Sequence changes in a nanobody designed against a bacterial intradiol ring-cleavage dioxygenase domain-containing protein

The target was a bacterial intradiol ring-cleavage dioxygenase domain-containing protein, with the sequence: MLRIATIIGALAVSFGASAQPSCGAPTPRDAEGPFYKAGAPLRASLAEAGTKAERLVLTGRVLARDCEPLPNALLDFWQADERGEYDNAGFRYRGQLRADAEGRYRVETVMPGLYPGRPRHIHVKVQGAAGGRVLTTQIYFGDSAAPARLVAKTGRGKGALQAAFDFVLQ

The starting nanobody, numbered sequentially along its chain, was: EVQLQASGGGLVQPGGSLRLSCAASGITISTADMSWYRQAPGKQREVVATIPYLGKTYYQDSVEGRFTISRDMAKNTVYLQMNSLKPEDTAVYFCNAFVVGPRGVEYWGQGTQVTVSS

The two are predicted to dock like this:
Amino acid sequence: MLRIATIIGALAVSFGASAQPSCGAPTPRDAEGPFYKAGAPLRASLAEAGTKAERLVLTGRVLARDCEPLPNALLDFWQADERGEYDNAGFRYRGQLRADAEGRYRVETVMPGLYPGRPRHIHVKVQGAAGGRVLTTQIYFGDSAAPARLVAKTGRGKGALQAAFDFVLQ
Amino acid sequence: EVQLQASGGGLVQPGGSLRLSCAASGITISTADMSWYRQAPGKQREVVATIPYLGKTYYQDSVEGRFTISRDMAKNTVYLQMNSLKPEDTAVYFCNAFVVGPRGVEYWGQGTQVTVSS
Repeated sequence: MLRIATIIGALAVSFGASAQPSCGAPTPRDAEGPFYKAGAPLRASLAEAGTKAERLVLTGRVLARDCEPLPNALLDFWQADERGEYDNAGFRYRGQLRADAEGRYRVETVMPGLYPGRPRHIHVKVQGAAGGRVLTTQIYFGDSAAPARLVAKTGRGKGALQAAFDFVLQ
Repeated sequence: EVQLQASGGGLVQPGGSLRLSCAASGITISTADMSWYRQAPGKQREVVATIPYLGKTYYQDSVEGRFTISRDMAKNTVYLQMNSLKPEDTAVYFCNAFVVGPRGVEYWGQGTQVTVSS
């Protein structure tokens, strides 16, 4: 009796929400900042060969709102180097890559240094399909000032820092 | 309330010049990375030039040597001098302020149209 009388959730909103599986809200947008460069090379390793900087492996999936993986999604990363400096003349610490058949991506890089006044972060543009909407956002690493929904899950393993971050596209 | 008022756009022939202005209020530009962006129809918005509050001025490769970003701290205004204009420079130009801080805050102005056409 209570169950039928109290179908508040069935009223207006719950039909839309309850009828479809969800991976949660879409990943929030964040500022592009002034240092994006188009045309970064296709590569999964952003660090300079022979770098002594602390290595970081960033992994995750690109998903639709219904939790379906988005294969071949394009990810375009850029970050400061280990000293907090951007390469605006070239493409060091910049790269594009494609998610695999299960929507997975893996990037080998370094922990970015501190750009003055900012927490540590990596910039990214993600596009689920050619010609589709582009998500521009940033990934953060547990700094107390960082936006909580954009903080990667971090740990250590295999001689490097590990970071996990999933993208949920609209 | 922060406002970035961009002006100075217009119609110009190839090889011509324009000067864009971005008057800021509600912030002091000396604490911000100030940028000009542009967006052509059907294209992604792209950064054209940046004058960081610390460090060196940056230009997109396609405009370096033709465009100059500058600022006047007393007028709280940023400029983009655009010389040797080409049809591919046709776009809406936007002023952007990234106020550098622990959370970093970005502000956008309304665009000003630049059309380079013979």

All structures and all effects of sequence changes were computed predictions rather than measurements.

The first variant combined p.Val100Gly and p.Gly101Asp in the nanobody's CDR3, where Val100 rested on target Gly117 and Gly101 grazed target Gly117 and Arg118. It underperformed the starting design in silico. No reliable binding arrangement was predicted, so the loss could not be traced to particular contacts, and the starting design remained the parent.

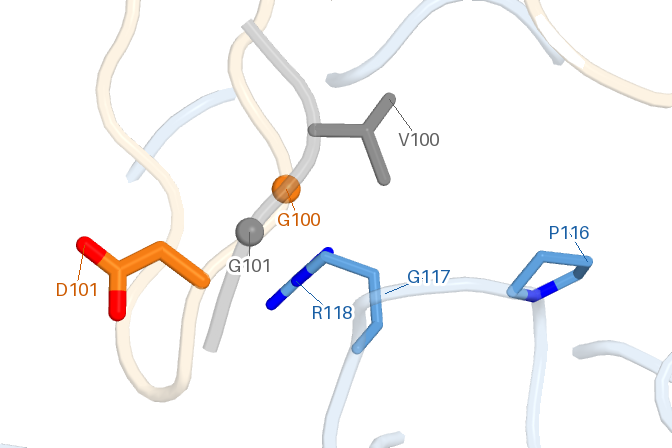
Nanobody swaps p.Val100Gly and p.Gly101Asp beside target Pro116, Gly117 and Arg118, with old side chains in gray, new ones in orange and target residues in blue. Each close-up shows one of several predicted models, with close polar atoms joined by dashes; the discussion ignores those that don't recur across predictions.

In CDR2, p.Tyr53Pro replaced a tyrosine that only brushed target Pro116. The variant performed on a par with the parent and was not kept. Proline made no consistent target contact, suggesting that the tyrosine ring had contributed little.

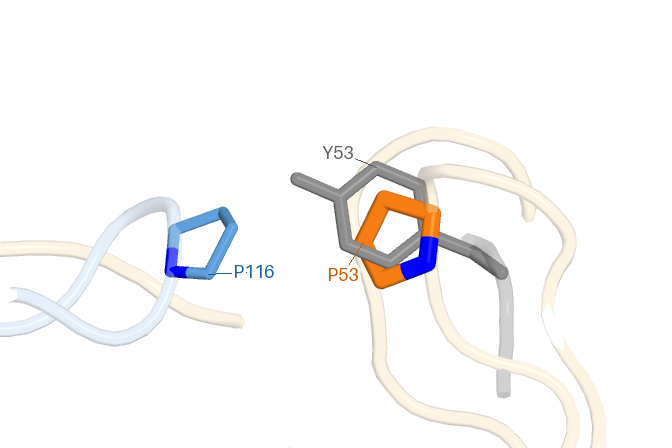
The p.Tyr53Pro swap beside target Pro116.

The CDR3 swaps p.Arg103Leu and p.Gly104Pro altered two residues that lightly touched target Arg118, with Arg103 also skimming target Ala145. Predicted performance was essentially unchanged, and the parent was retained. Leu103 lay against target Pro147 and Pro104 against target Arg118, while nanobody Phe98 left Arg118 for target Gly33 and Pro34. These rearranged contacts apparently brought no net benefit.

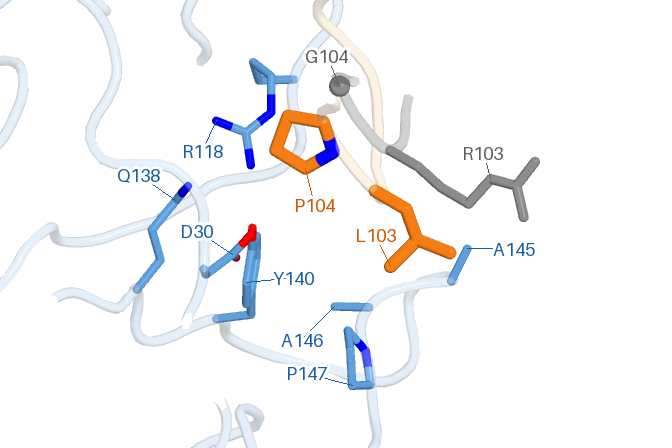
The p.Arg103Leu and p.Gly104Pro swaps with target residues including Arg118, Ala145 and Pro147.

Next, p.Ser35Lys was paired with p.Thr50Val. Nanobody Ser35 grazed target Pro34, and Thr50 both leaned on that proline and hydrogen-bonded to its backbone. The pair underperformed in silico and was discarded. The complex could not be modelled with confidence; crowding by the long, charged lysine or loss of the threonine hydroxyl may have been responsible.

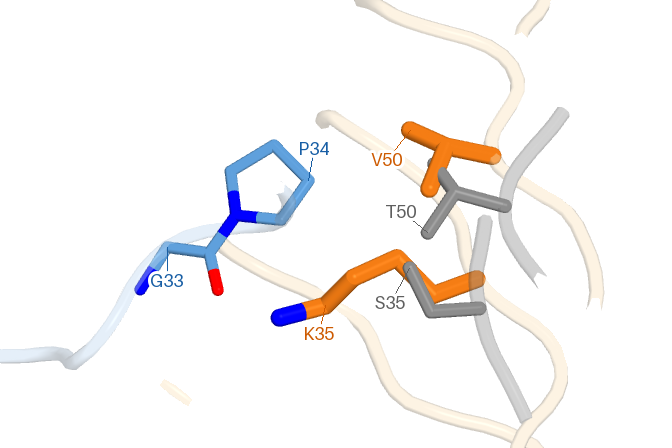
The p.Ser35Lys and p.Thr50Val swaps near target Gly33 and Pro34.

Another variant carried p.Asp33Phe and p.Phe98Ser. In CDR1, Asp33 touched target Pro34 and hydrogen-bonded to target Tyr115, while Phe98 in CDR3 rested on target Ala31 and Arg118. This variant also underperformed the parent and was dropped, with no dependable placement on the target. It had removed a hydrogen-bond acceptor and an aromatic surface together, and either could have mattered.

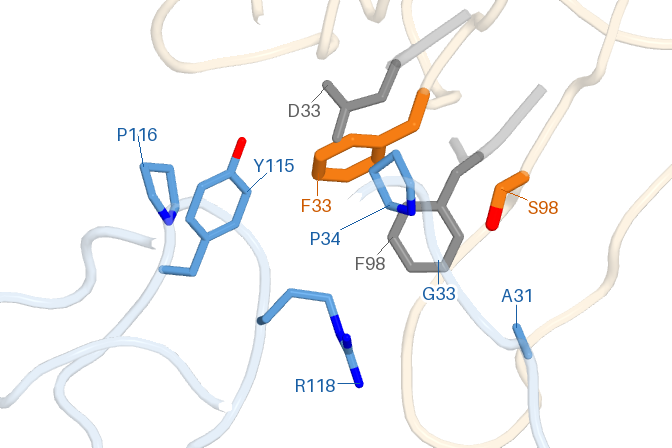
The p.Asp33Phe and p.Phe98Ser swaps with target residues including Ala31, Pro34, Tyr115 and Arg118.

On its own, p.Val100Gly removed the side chain that lay against target Gly117. The result underperformed in silico, leaving the parent in place. No convincing complex emerged, which suggested that this background relied on valine either for its contact or for restraining the loop.

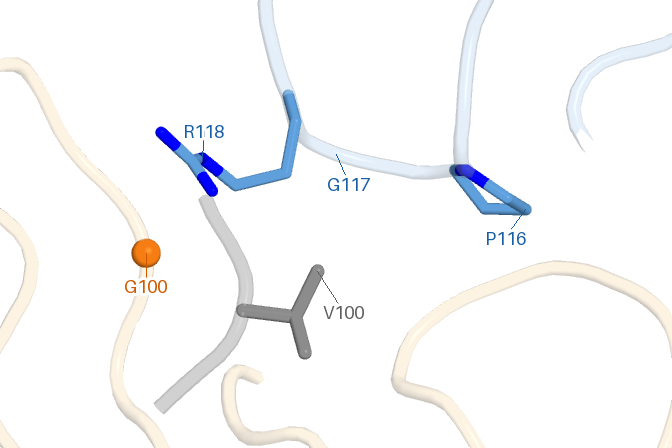
The p.Val100Gly swap beside target Pro116, Gly117 and Arg118.

The same p.Val100Gly swap was then combined with p.Tyr53Ile, changing both the valine on target Gly117 and the tyrosine at the edge of target Pro116. This variant outperformed the parent in silico and replaced it. Ile53 packed against target Pro116, and the backbones of nanobody Ile53 and Leu54 hydrogen-bonded to target Tyr115. Leu54 also rested on that tyrosine, Phe98 gained contact with target Gly33, and Gly100 only skimmed target Gly117 and Arg118. Because p.Val100Gly alone had been unfavorable, the gain pointed to isoleucine, alone or in cooperation with the glycine. Its compact nonpolar side chain may have let CDR2 settle closer to the target.

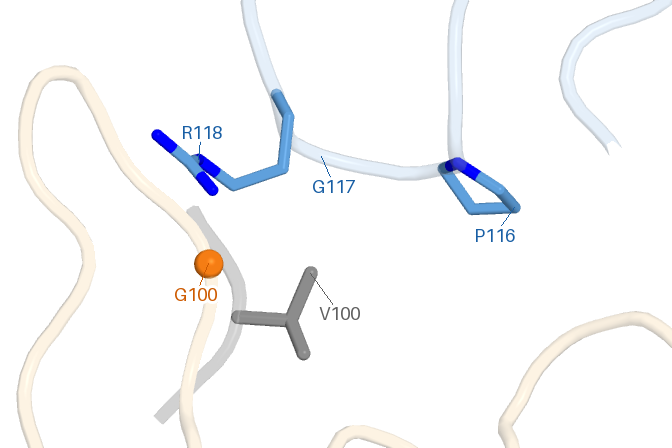
The p.Val100Gly swap of this pair, with target Pro116, Gly117 and Arg118.

In the new parent, p.Asp33Glu lengthened a side chain that touched target Pro34, Phe35 and Tyr115 and hydrogen-bonded to the tyrosine. The variant underperformed by a wide margin and was rejected. It had no reliable predicted binding mode. Since the charge was preserved, the extra methylene group probably did not fit this closely surrounded position.

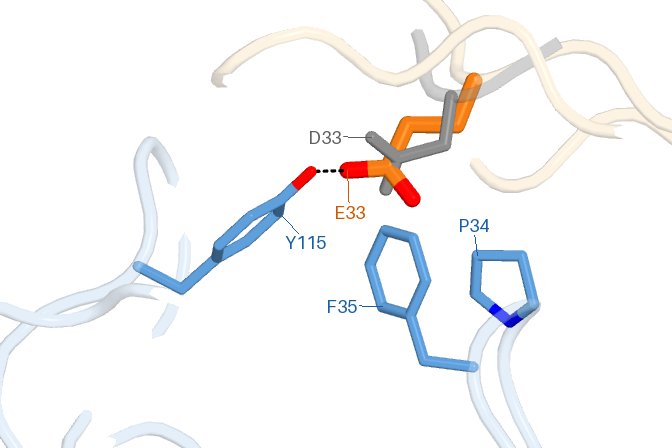
The p.Asp33Glu swap among target Pro34, Phe35 and Tyr115.

The CDR2 swap p.Lys56His changed a residue whose backbone hydrogen-bonded to target Asn88. It underperformed severely in silico and was not carried forward. The nanobody could not be placed confidently, and the contacts did not explain why, since histidine offers the same backbone groups.

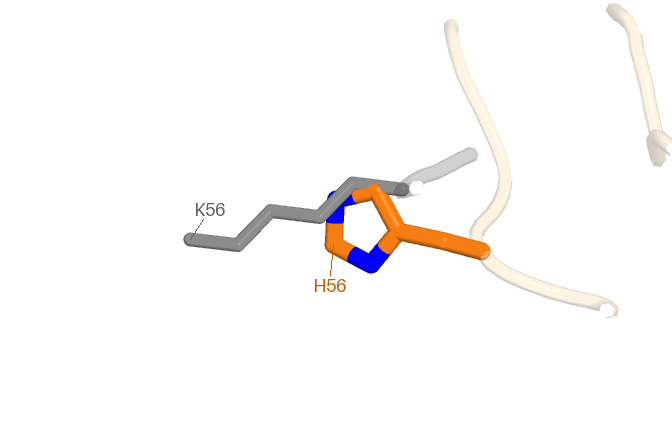
The p.Lys56His swap, with no target residue close enough to be drawn.

Also in CDR2, p.Ile53Gln was combined with p.Gly55Ser. Ile53 engaged target Tyr115 and Pro116, whereas Gly55 just reached target Glu85. The combination underperformed the parent and was set aside. Neither new residue kept a consistent target contact, nanobody Leu54 lost its backbone bond to target Tyr115, and Asp33 no longer packed against target Pro34 or Tyr115. A polar residue at position 53 or reduced backbone freedom at position 55 could have unseated the loop.

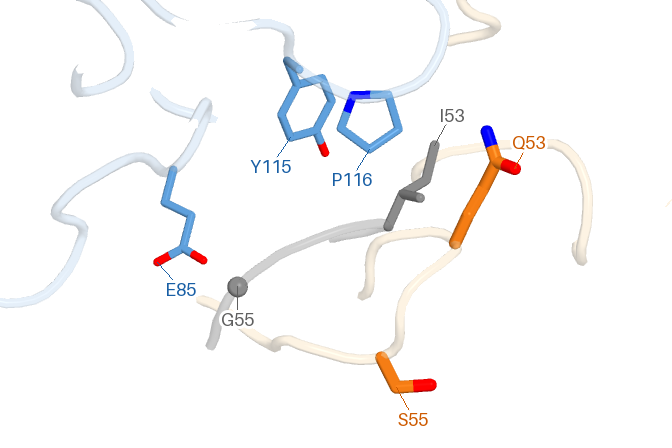
The p.Ile53Gln and p.Gly55Ser swaps near target Glu85, Tyr115 and Pro116.

The swaps p.Ile53His and p.Arg103Tyr were made together. Ile53 sat at target Tyr115 and Pro116. In this parent, Arg103 formed a salt bridge with target Asp30, hydrogen-bonded to the backbone of target Arg29, and lay along target Asp30 and Pro147. The variant greatly underperformed in silico and was discarded. Without a trustworthy complex, the loss of nonpolar packing could not be separated from the loss of the charge pair.

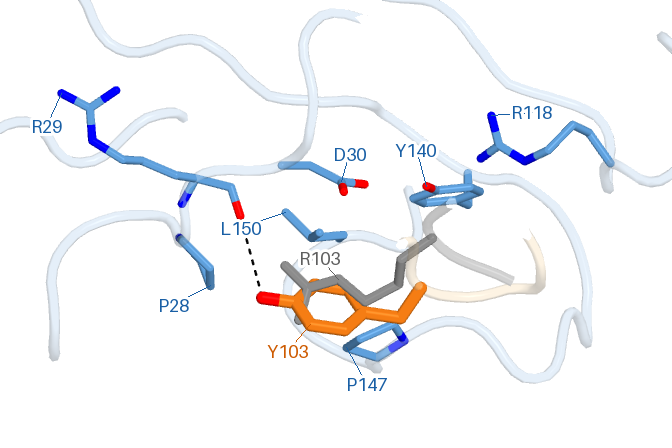
The p.Arg103Tyr swap with target residues including Arg29, Asp30, Tyr140 and Pro147.

Another pairing, p.Pro52Asn with p.Arg103His, replaced the CDR2 proline resting on target Phe35 and the arginine paired with target Asp30. By a large margin, it outperformed the parent in silico, and both swaps were carried forward. His103 hydrogen-bonded to target Asp30 and nestled against Asp30, Tyr140 and Pro147, while Asn52 only brushed target Tyr115 and Pro116. The backbone of nanobody Gly104 gained a bond to target Asp30, and Tyr58 met target Phe35. In exchange, Ile53 and Leu54 lost their backbone bonds to target Tyr115, and Asp33 lost its packing against target Pro34. A compact ring able both to pack and to hydrogen-bond plausibly suited position 103, but neither swap was tested alone.

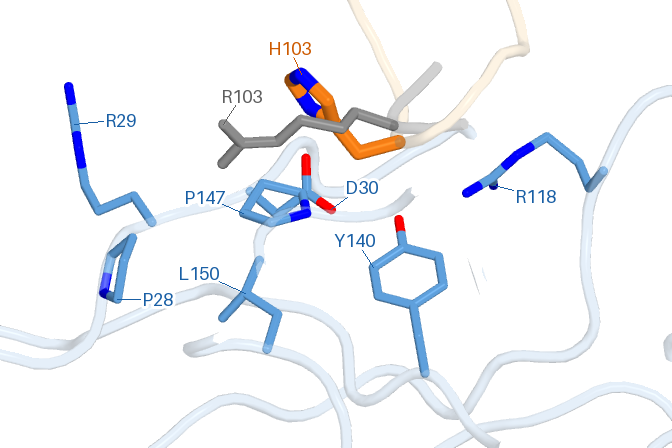
The p.Arg103His swap with target residues including Arg29, Asp30, Tyr140 and Pro147.

With p.Asn52Phe, an aromatic ring replaced the asparagine that lightly touched target Tyr115 and Pro116. The variant underperformed heavily and was not kept. No credible complex was predicted, possibly because there was too little room for the ring.

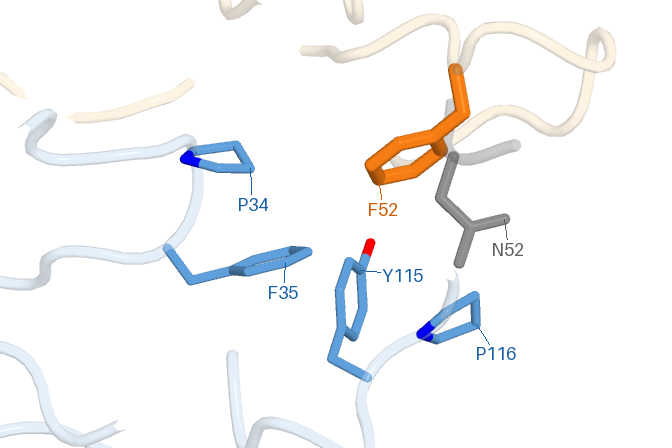
The p.Asn52Phe swap near target Pro34, Phe35, Tyr115 and Pro116.

The swaps p.Thr50Tyr and p.Gly101Leu enlarged Thr50, which rested on target Pro34, and Gly101, which skimmed target Gly117, Arg118 and Pro119. In silico the variant roughly matched the parent, which was retained. Tyr50 lay against target Phe35, and Leu101 packed against all three residues that the glycine had skimmed. Nanobody Gly100 and Gly104 gained backbone bonds to target Arg118 and Ala31, respectively, and His103 reached target Ala146. However, Asp33 lost its hold on target Tyr115, and Tyr58 left target Phe35. Gains along CDR3 may have been cancelled by these losses.

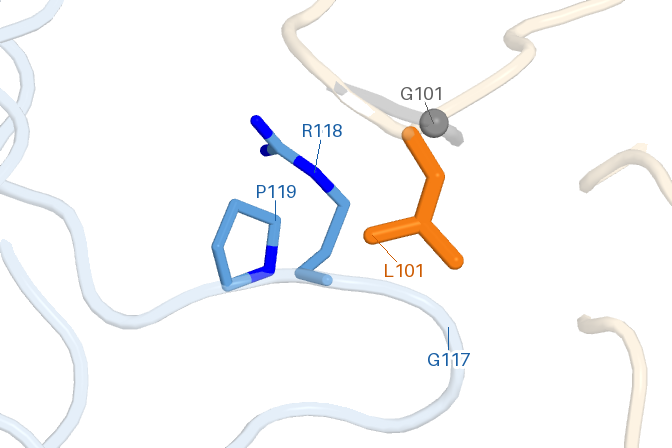
The p.Gly101Leu swap beside target Gly117, Arg118 and Pro119.

In p.Asn52Arg, the asparagine at the edge of target Tyr115 and Pro116 gave way to a long, positively charged residue. This underperformed the parent by a large margin and was dropped. The binding arrangement was uncertain, but the similar results with phenylalanine and arginine suggested that bulk was the shared problem.

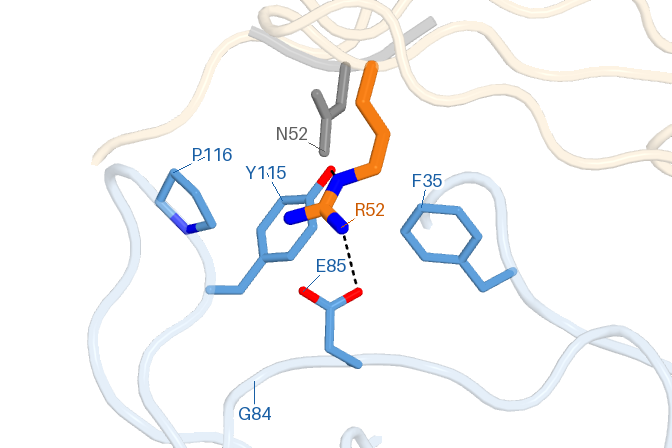
The p.Asn52Arg swap with target residues including Phe35, Glu85, Tyr115 and Pro116.

The single swap p.Gly101Asp added a short acidic side chain where glycine grazed target Gly117, Arg118 and Pro119. It outperformed in silico and became the parent. Asp101 packed against target Pro119, the Gly100 backbone bonded to target Arg118, His103 touched target Ala146, and Gly104 formed a main-chain hydrogen bond with target Ala31. No salt bridge appeared, so the benefit probably came from better seating of CDR3. Similar contacts had accompanied leucine here, but this time the other loops kept theirs. The same swap had been part of the unfavorable first variant, suggesting that its value depended on the surrounding sequence.

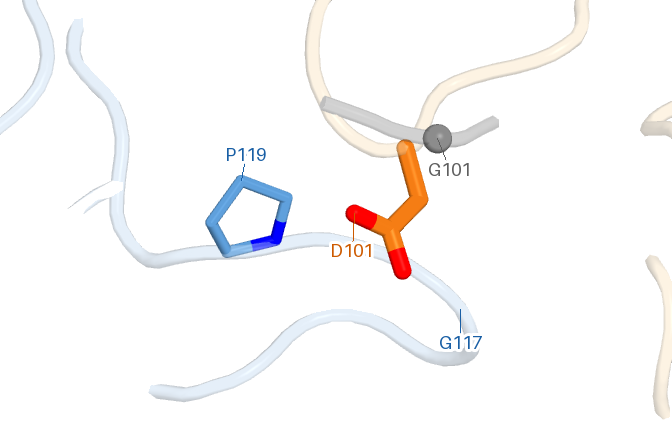
The p.Gly101Asp swap beside target Gly117 and Pro119.

A further variant combined p.Gly100Val and p.His103Gly. Gly100 bonded through its backbone to target Arg118, and His103 engaged target Asp30, Tyr140, Ala146 and Pro147. The variant greatly underperformed and was rejected. Val100 rested on target Gly117 and Arg118, and nanobody Lys56 gained a salt bridge with target Glu85, but Gly103 scarcely reached target Asp30. Asp101 lost target Pro119, and Gly104 lost its bonds to target Asp30 and Ala31. Removing the histidine ring may have unanchored CDR3, although the valine could have contributed.

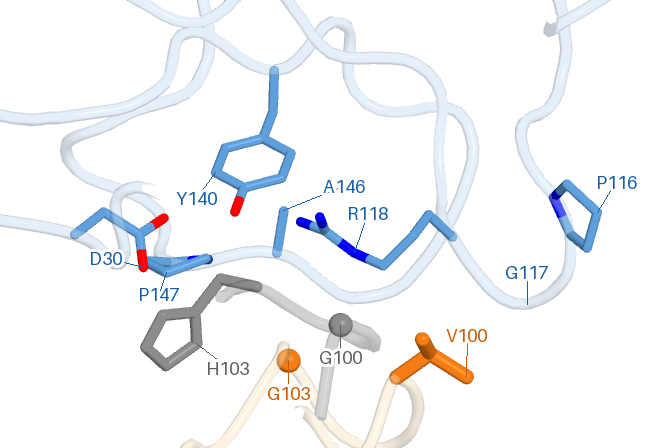
The p.Gly100Val and p.His103Gly swaps with target residues including Asp30, Gly117, Arg118, Tyr140 and Pro147.

The swaps p.Tyr58Phe and p.Phe98Leu changed Tyr58, which lay on target Phe35, and Phe98, which touched target Ala31, Gly33 and Arg118. Computed performance stayed level, and the parent was kept. Phe58 still met target Phe35, implying that the hydroxyl was dispensable. Leu98 retained only target Ala31, and nanobody Glu106 lost its hydrogen bond to the backbone of target Gly33, with no evident net cost.

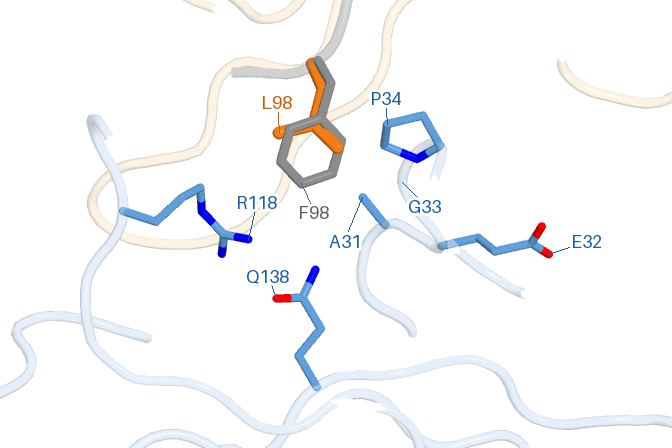
The p.Phe98Leu swap with target residues including Ala31, Gly33 and Arg118.

The best design carried p.Pro52Asn, p.Tyr53Ile, p.Val100Gly, p.Gly101Asp and p.Arg103His. It far outperformed the starting nanobody in silico and had a confidently predicted interface. Its sequence was: EVQLQASGGGLVQPGGSLRLSCAASGITISTADMSWYRQAPGKQREVVATINILGKTYYQDSVEGRFTISRDMAKNTVYLQMNSLKPEDTAVYFCNAFVGDPHGVEYWGQGTQVTVSS

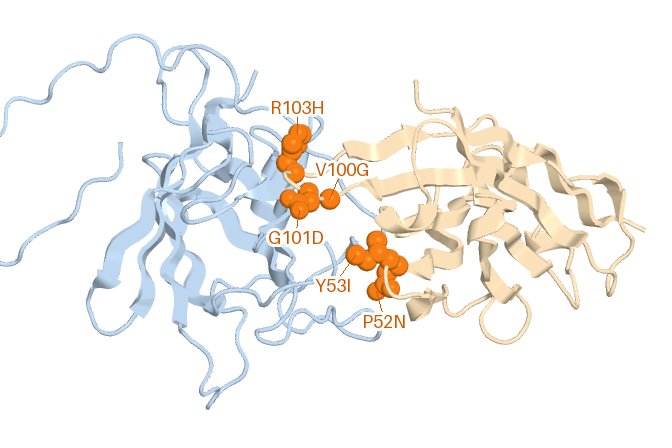
The whole final complex, with the target in pale blue, the nanobody in pale orange and side chains that differ from the start as orange spheres.

Against this site, built mostly from target loops, the predictions favored a closely seated CDR3. Its center was His103, whose polar ring hydrogen-bonded to target Asp30 and packed against target Tyr140, Ala146 and Pro147. Glycines supplied backbone hydrogen bonds, from position 100 to target Arg118 and from position 104 to target Asp30, Ala31 and Tyr140, while the short Asp101 rested on target Pro119. Gly100 and Asp101 were favored only alongside changes elsewhere. A nonpolar residue at position 98, phenylalanine or leucine, covered target Ala31.

In the other nanobody loops, the predictions favored aspartate at position 33 for bonding to target Tyr115, aliphatic residues at positions 53 and 54 against target Pro116, and an aromatic ring at position 58 against target Phe35. They disfavored lengthening Asp33, placing bulky residues at position 52 and introducing histidine at position 56. Polar replacements for Ile53 and removal of the His103 ring also fared poorly, though only as parts of paired swaps. Added contacts in one loop brought no predicted gain in the variant that gave up the bond between nanobody Asp33 and target Tyr115.